The target is cell division protein ZapA from Dysgonomonas: MKEHFVITLRILDRVYRLKIHRKDEKKFRDAAVAIEKKTNQYRSHFAGAESKSLLDRDYLAMTTIQALSETEALEAKNKLFEDKIQSLIDELDVYLKQNR

The starting antibody Fv, with heavy (H:) and light (L:) chains each numbered sequentially: VH: EVQLVESGGGLVQPGGSLRLSCAASGFTFSNFNMNWVRQAPGKGLEWVGEILSKLFGGTTHYAESVKGRFTISRDDSKNSLYLQMNSLKTEDTAVYYCARGMGVFYPPGSPDGGMDPWGQGTTVTVSS VL: DIVMTQTPLSLSVTPGQPASISCKSSQSFLDEDGPGSINWVLQKPGQSPQRLIYELSNRSSGVPDRFSGSGSGTDFTLKISRVEAEDVGVYYCMQDYENPTFGQGTKLEIK

Predicted complex (target, then binder):
């Protein structure tokens, strides 16, 4: 079985083709499902207000902003974790030199 | 007009190296996956490898016959595709084509499917 | 790799008569909600390959409607309803579902 292949994603009322690495299949399919879920949540939230002024692309923009801001927060958290690991490595190096 | 032009073919000895280039024009190069396909004298078409658009990672994939010896790269700022061929063998003798592959993300029915266009090809001859 | 097997490998046709080329894949490649990743490529004598049919049944721009692609599962067919002299060349089926692979080619000649 090859490492990359074509998938088809359904996002809103449109269908898209792309070729991806097989390790990423679940991530892309889950992302398509999550986009649908989140845009529907935004659509329902604004439905009782001025719904005539908001389009599906507005709900998609809201979803994109939310997803990208959450990604940035996760990257910052990962950086903090990496810095802690490096600090522990540095402490171990000092210990090893002192206890030769 | 959508065009692909290969260059860099020539005569090389077994074990040698050669770098092919493919210049693209008339389309947004960064939106497409790109392929190298070869044709040995009197033989059919053989896929060599693929590089995906960098928009979704830019991964490269190779036929088993060239894996570890050939490297595909792309420079989207120059609209160029490259094939670095190392440890060449006589069975690598062929006309090498670049071909535009699938669009990176497109709806069905769009003409972004398959391999289109193809270049004119550049000849690589590997012999003692 | 998915092996694509073409039959026949050579075809000699009287002008005006139909032609049919079969392509069989070693495994099914499903693309849920999308068209099949099966293509047909024509290489005319002395020329580079050119796309003929893509995504199972879509004709490339400039390809006459006497060419049609069809199939399902592992069995695919290219049909030419009425062969003309300009149709001579080698026809390849190709899948680009994963690592692209080509059939052996079918050489079409005019009697």
């Amino acid at each position: 079985m090859k490492e990359h292949f074509v998938i088809t994603l359904r996002i809103l009322d449109r269908v898209y083709r792309l070729k991806i690495h097989r390790k990423d299949e679940k991530k892309f399919r889950d992302a398509a499902v999550a986009i649908e879920k989140k845009t529907n949540q935004y659509r329902s939230h604004f439905a009782g207000a001025e719904s005539k002024s908001l389009l599906d692309r507005d709900y998609l923009a809201m979803t994109t902003i939310q997803a990208l801001s959450e990604t940035e927060a996760l990257e910052a958290k990962n950086k903090l974790f990496e810095d802690k690991i490096q600090s522990l490595i540095d402490e171990l190096d000092v210990y090893l030199k002192q206890n030769r | 007009e959508v065009q692909l032009v290969e260059s860099g073919g020539g005569l090389v000895q077994p074990g040698g190296s050669l770098r092919l280039s493919c210049a693209a024009s008339g389309f947004t190069f960064s939106n497409f996956n790109m392929n190298w396909v070869r044709q040995a004298p009197g033989k059919g078409l053989e896929w060599v490898g693929e590089i995906l658009s960098k928009l979704f990672g830019g991964t490269t994939h190779y036929a088993e016959s060239v894996k570890g010896r050939f490297t595909i790269s792309r420079d989207d700022s120059k609209n160029s595709l490259y094939l670095q061929m190392n440890s060449l063998k006589t069975e690598d003798t062929a006309v090498y084509y670049c071909a535009r592959g699938m669009g990176v993300f497109y709806p069905p029915g769009s003409p972004d499917g398959g391999m289109d266009p193809w270049g004119q090809g550049t000849t690589v001859t590997v012999s003692s | 790799d998915i092996v694509m097997t073409q039959t026949p490998l050579s075809l000699s046709v009287t002008p005006g008569q139909p032609a049919s080329i079969s392509c069989k894949s070693s495994q099914s490649f499903l693309d849920e909600d999308g068209p099949g990743s099966i293509n047909w490529v024509l290489q005319k004598p002395g020329q580079s390959p050119q796309r003929l049919i893509y995504e199972l049944s879509n004709r490339s721009s400039g390809v006459p409607d006497r060419f049609s692609g069809s199939g399902s599962g592992t069995d695919f067919t290219l049909k030419i309803s009425r062969v003309e002299a300009e149709d001579v060349g080698v026809y390849y089926c190709m899948q680009d579902y994963e690592n692209p692979t080509f059939g052996q080619g079918t050489k079409l000649e005019i009697k």

Every structure and every effect on binding described here is computed, not measured.

## Trial 1

What does H:Y106N/H:P108Y do in CDR-H3?

Result: It scores about level with the starting design, which remains the parent. H:N106 keeps the backbone pairing and packing with target R17 but drops a further hydrogen bond to it. H:Y108 gives up contact with R17 and gains a backbone hydrogen bond to target V15, so gains and losses may cancel.

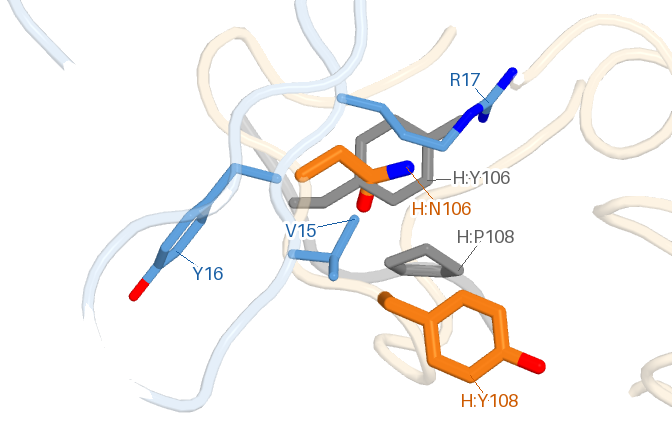
H:Y106N/H:P108Y, with old side chains in gray, new ones in orange and target V15, Y16 and R17 in blue. In every panel, a dashed line is a polar contact in that particular model; some don't hold up in repeat predictions, and the text doesn't count them.

## Trial 2

How does H:Y106Q/L:D96Q fare?

Result: It underperforms in silico, and the parent stays. In the parent, H:Y106 pairs with the backbone of target R17, and L:D96 in CDR-L3 makes a backbone hydrogen bond to target K19. The variant cannot be placed reliably on the target, so its contacts offer no explanation.

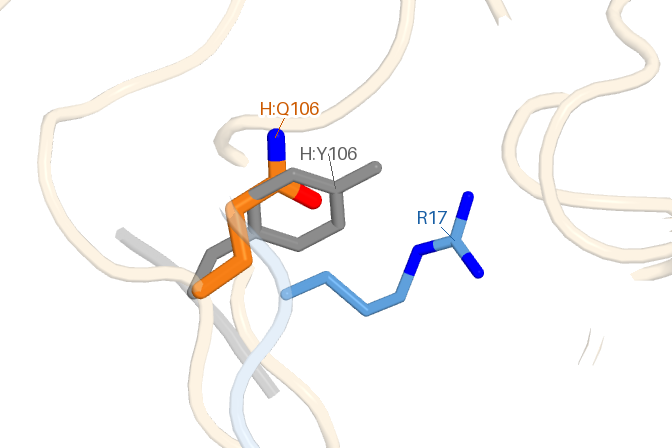
H:Y106Q beside target R17.

## Trial 3

What follows from H:V104S/L:N99D, in the two CDR3 loops?

Result: The variant is a better predicted binder and becomes the parent. L:D99 trades the asparagine's hydrogen bond to target H4 for a salt bridge with target K2, while H:S104, like the valine, only grazes target R17 and L18. Elsewhere, H:L52 gains packing against target H4 and I20, and H:T59 replaces H:H61 as a hydrogen-bond partner of that histidine. The new charge pair is a plausible cause, though neither mutation is tested alone.

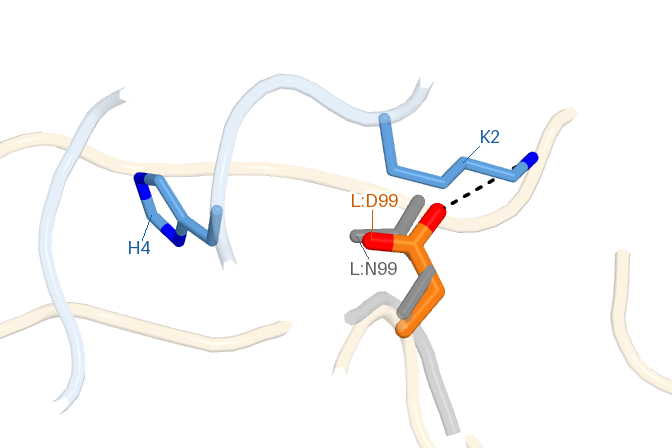
L:N99D with target K2 and H4.

## Trial 4

How does H:N33D/H:S104I compare with the parent?

Result: It is inferior by the score and is set aside. H:33 in CDR-H1 skims target K19 as either residue, so the added acid forms no salt bridge. H:I104 loses the serine's faint contact with target R17 and L18, perhaps leaving a hydrophobic group without a partner.

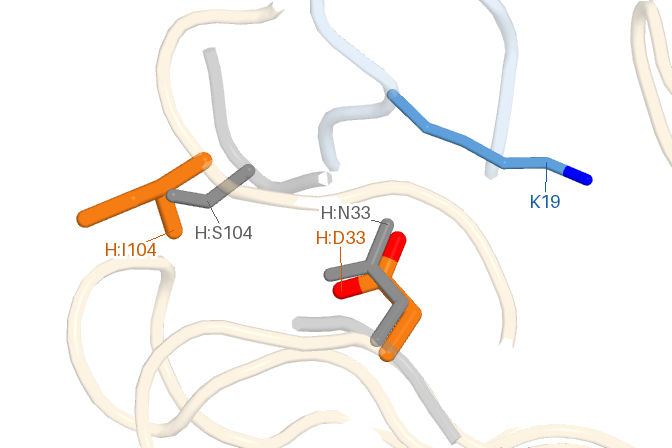
H:N33D/H:S104I with target K19.

## Trial 5

What is the effect of H:T59A/L:D33T, in CDR-H2 and CDR-L1?

Result: The pair is expected to hurt and is not kept. H:A59 loses the threonine's hydrogen bond to target H4 and its packing against target H21. L:T33 exchanges a salt bridge with target R10 for a hydrogen bond and packing with target T8. Either loss could contribute.

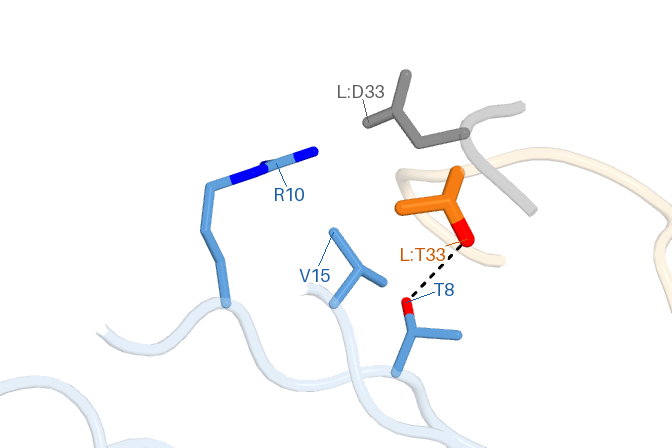
L:D33T among target T8, R10 and V15.

## Trial 6

What happens with H:T59L/H:S104F?

Result: This is a poorer predicted binder, so the parent stands. H:L59 still lies against target H21 but has no hydroxyl to offer target H4. H:F104 remains at the fringe of target R17 and L18, apparently adding bulk without useful packing.

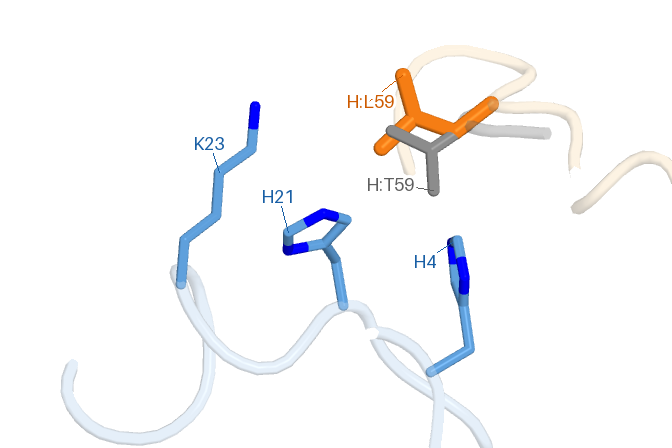
H:T59L near target H4, H21 and K23.

## Trial 7

Where does H:F105I/H:P107M, in CDR-H3, rank?

Result: It outperforms the parent in silico, and both mutations carry forward. The partners are unchanged: target Y16 and L18 for H:I105, and Y16 for H:M107. Nearby, H:M102 gains packing against target R17 and L18, which suggests that the loop settles differently along this strand. The mutations' separate shares are unknown.

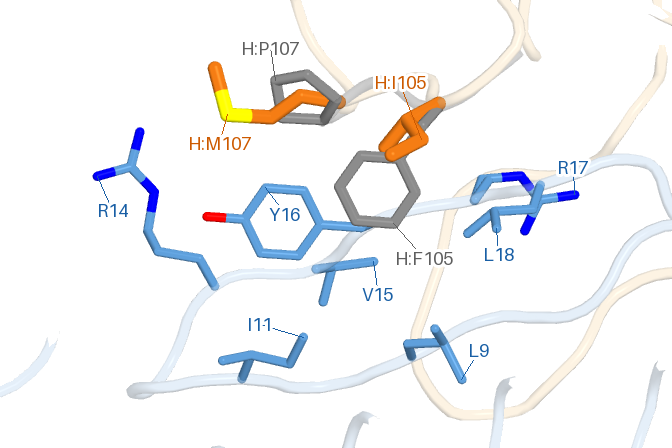
H:F105I/H:P107M with target L9, I11 and R14 through L18.

## Trial 8

What comes of putting two tyrosines in CDR-L1 with L:D31Y/L:D33Y?

Result: The variant underperforms in silico and is dropped. L:Y31 loses a hydrogen bond to target T8 and a salt bridge with target R17. L:Y33 rests against target R10 and V15 instead of pairing with the charge of R10. Aromatic packing seems a poor substitute for both acids beside these arginines.

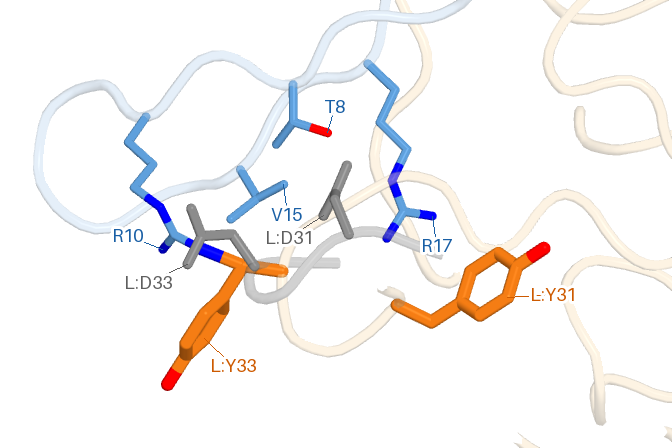
L:D31Y/L:D33Y with target T8, R10, V15 and R17.

## Trial 9

How does the design respond to H:N33D/H:Y106F?

Result: It becomes a far poorer predicted binder, and the parent is retained. H:F106 preserves the backbone pairing and packing with target R17, and H:D33 again only skims target K19, so local contacts do not explain the drop. Farther away, H:L52 loses packing against target K19 and I20, as does H:T59 against target H21. Both variants carrying H:N33D fall behind, which casts suspicion on it without isolating it.

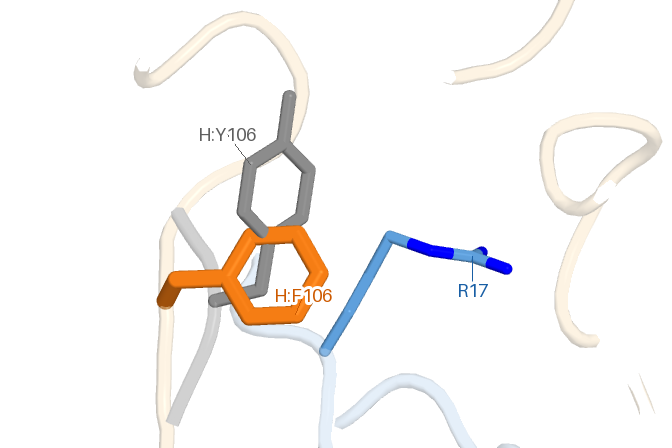
H:Y106F next to target R17.

## Trial 10

What about the two histidines of L:E55H/L:P100H?

Result: They are expected to hurt greatly and are left behind. In CDR-L2, L:H55 turns a salt bridge with target R17 into a hydrogen bond, while L:100 in CDR-L3 stays marginal to target K19. A mostly neutral histidine probably suits the arginine less well than glutamate does, although removing the proline may also disturb CDR-L3.

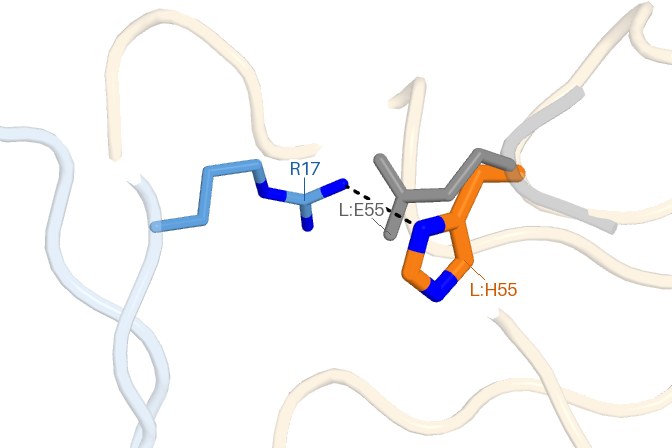
L:E55H alongside target R17.

## Trial 11

How does H:T59G/L:Y97F score?

Result: It roughly ties with the parent, which is kept. L:F97 in CDR-L3 retains the packing against target F5 and V6 and the backbone pairing with V6, so the tyrosine hydroxyl looks dispensable. H:G59 loses the threonine's hold on target H4 and H21, which cautions against blaming trials 5 and 6 on those contacts alone.

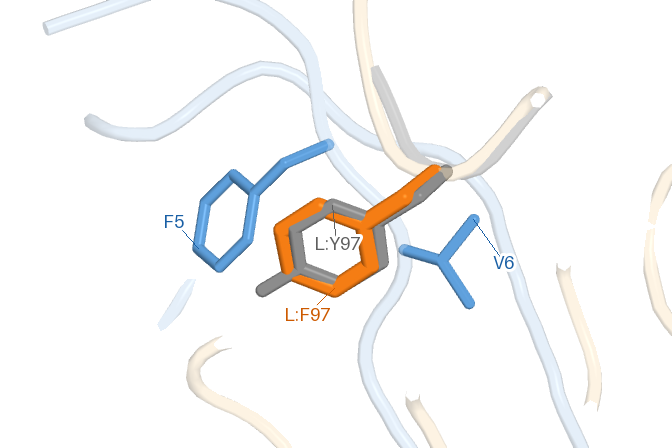
L:Y97F with target F5 and V6.

## Trial 12

What does trimming two side chains with H:S104G/L:D31A do?

Result: Predicted binding is essentially unchanged, and neither mutation is adopted. H:G104, like the serine, merely brushes the target. L:A31 gives up the hydrogen bond to target T8 and the salt bridge with target R17, a loss perhaps tolerated because L:E55 also pairs with that arginine.

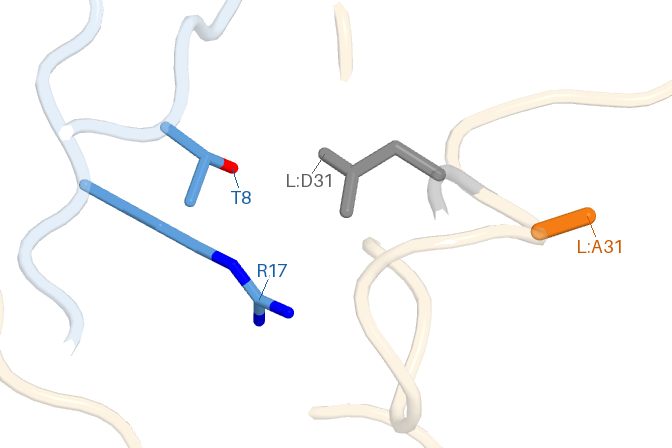
L:D31A near target T8 and R17.

## Trial 13

How does L:G34N/L:D99Y turn out?

Result: By the score it is inferior, and the parent holds. L:N34 in CDR-L1 adds a hydrogen bond to target R17, but L:Y99 abandons the salt bridge with target K2 to lie against target E3. The salt bridges from L:D1 to target K2 and from L:D31 to target R17 also vanish. Lost charge pairing probably outweighs the new contacts.

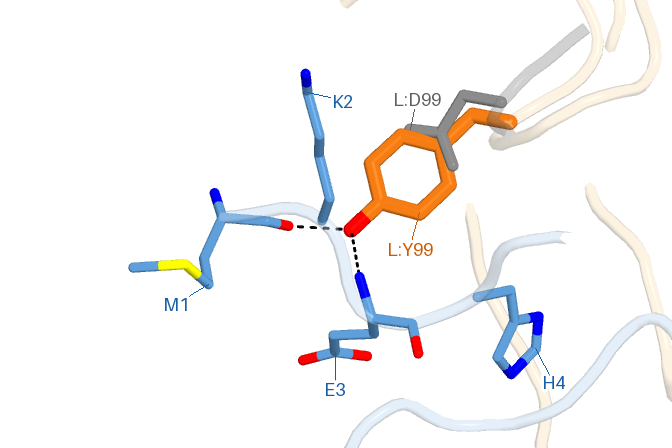
L:D99Y with target M1, K2, E3 and H4.

## Trial 14

What if H:M107P/H:P108A shifts the CDR-H3 proline by one position?

Result: The variant is superior by the score and takes over as parent. The restored H:P107 contacts target R14 as well as Y16. H:A108 keeps the packing against target V15, adds packing against target R17 and forms a backbone hydrogen bond with V15. Unlike proline, alanine has a backbone NH, which may help extend the pairing along the strand. A salt bridge also appears between L:E32 and target R29.

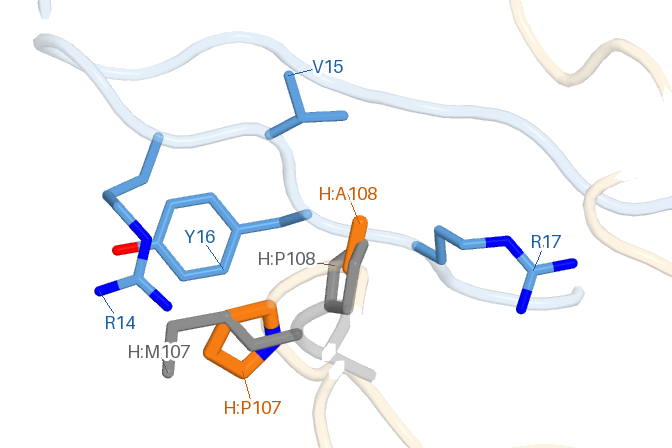
H:M107P/H:P108A along target R14, V15, Y16 and R17.

## Trial 15

What do the conservative mutations H:I105V/L:D99E bring?

Result: The pair underperforms in silico and is not carried forward. The shorter H:V105 keeps contact with target L18 but loses target Y16. L:E99 preserves the salt bridge with target K2, while CDR-H2 loses packing against target K19, I20 and H21. Side-chain length may matter at either mutated position.

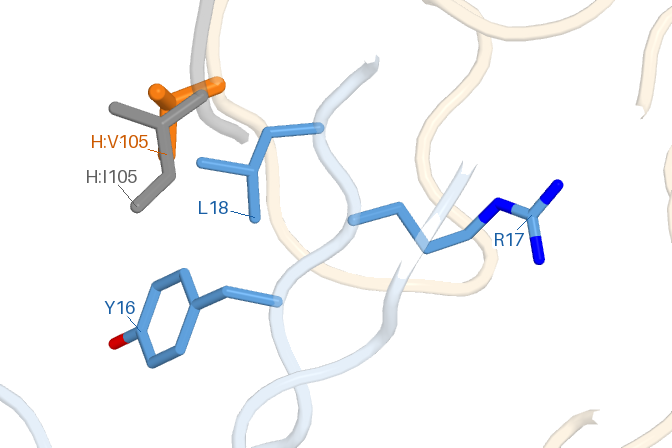
H:I105V beside target Y16, R17 and L18.

## Which design ranks highest?

The trial 14 design, carrying H:V104S/H:F105I/H:P108A/L:N99D, is a far better predicted binder than the start. Its interface is modelled with moderate confidence.

Its sequence is: VH: EVQLVESGGGLVQPGGSLRLSCAASGFTFSNFNMNWVRQAPGKGLEWVGEILSKLFGGTTHYAESVKGRFTISRDDSKNSLYLQMNSLKTEDTAVYYCARGMGSIYPAGSPDGGMDPWGQGTTVTVSS VL: DIVMTQTPLSLSVTPGQPASISCKSSQSFLDEDGPGSINWVLQKPGQSPQRLIYELSNRSSGVPDRFSGSGSGTDFTLKISRVEAEDVGVYYCMQDYEDPTFGQGTKLEIK

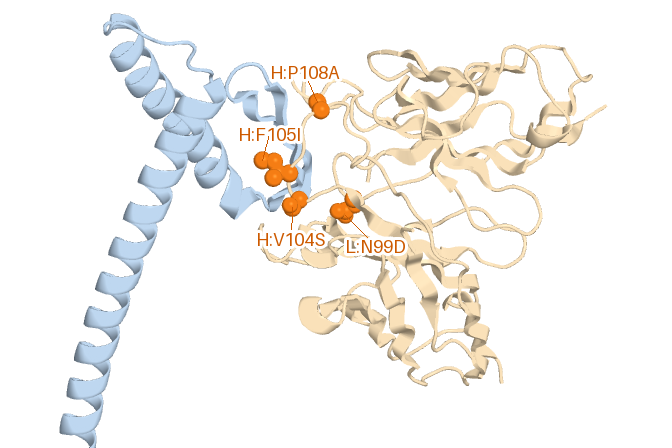
The whole final complex, with the target in pale blue, the binder in pale orange and side chains that differ from the start as orange spheres.

## What does this target want from a binder?

The predictions favor backbone pairing with the target's strands: H:Y106 with target R17, H:A108 with target V15, and an aromatic L:97 with target V6. Hydrophobic side chains add packing, with H:I105 spanning target Y16 and L18, supported by H:L52, H:F56, H:M102 and H:P107. A small residue, serine or glycine, appears to suit H:104.

They also favor acids facing the target's basic residues: L:D99 at K2, H:E50 at K19, and L:E55 and L:D33 at R17. The side chains of L:D31 and H:T59 seem more negotiable.

Because all mutations come in pairs, single-position preferences are inferences. On that basis, the predictions argue against aspartate at H:33, bulky hydrophobic residues at H:104, shortening H:105 to valine, removing the acid at L:33 or L:55, and replacing L:D99 with tyrosine or even glutamate.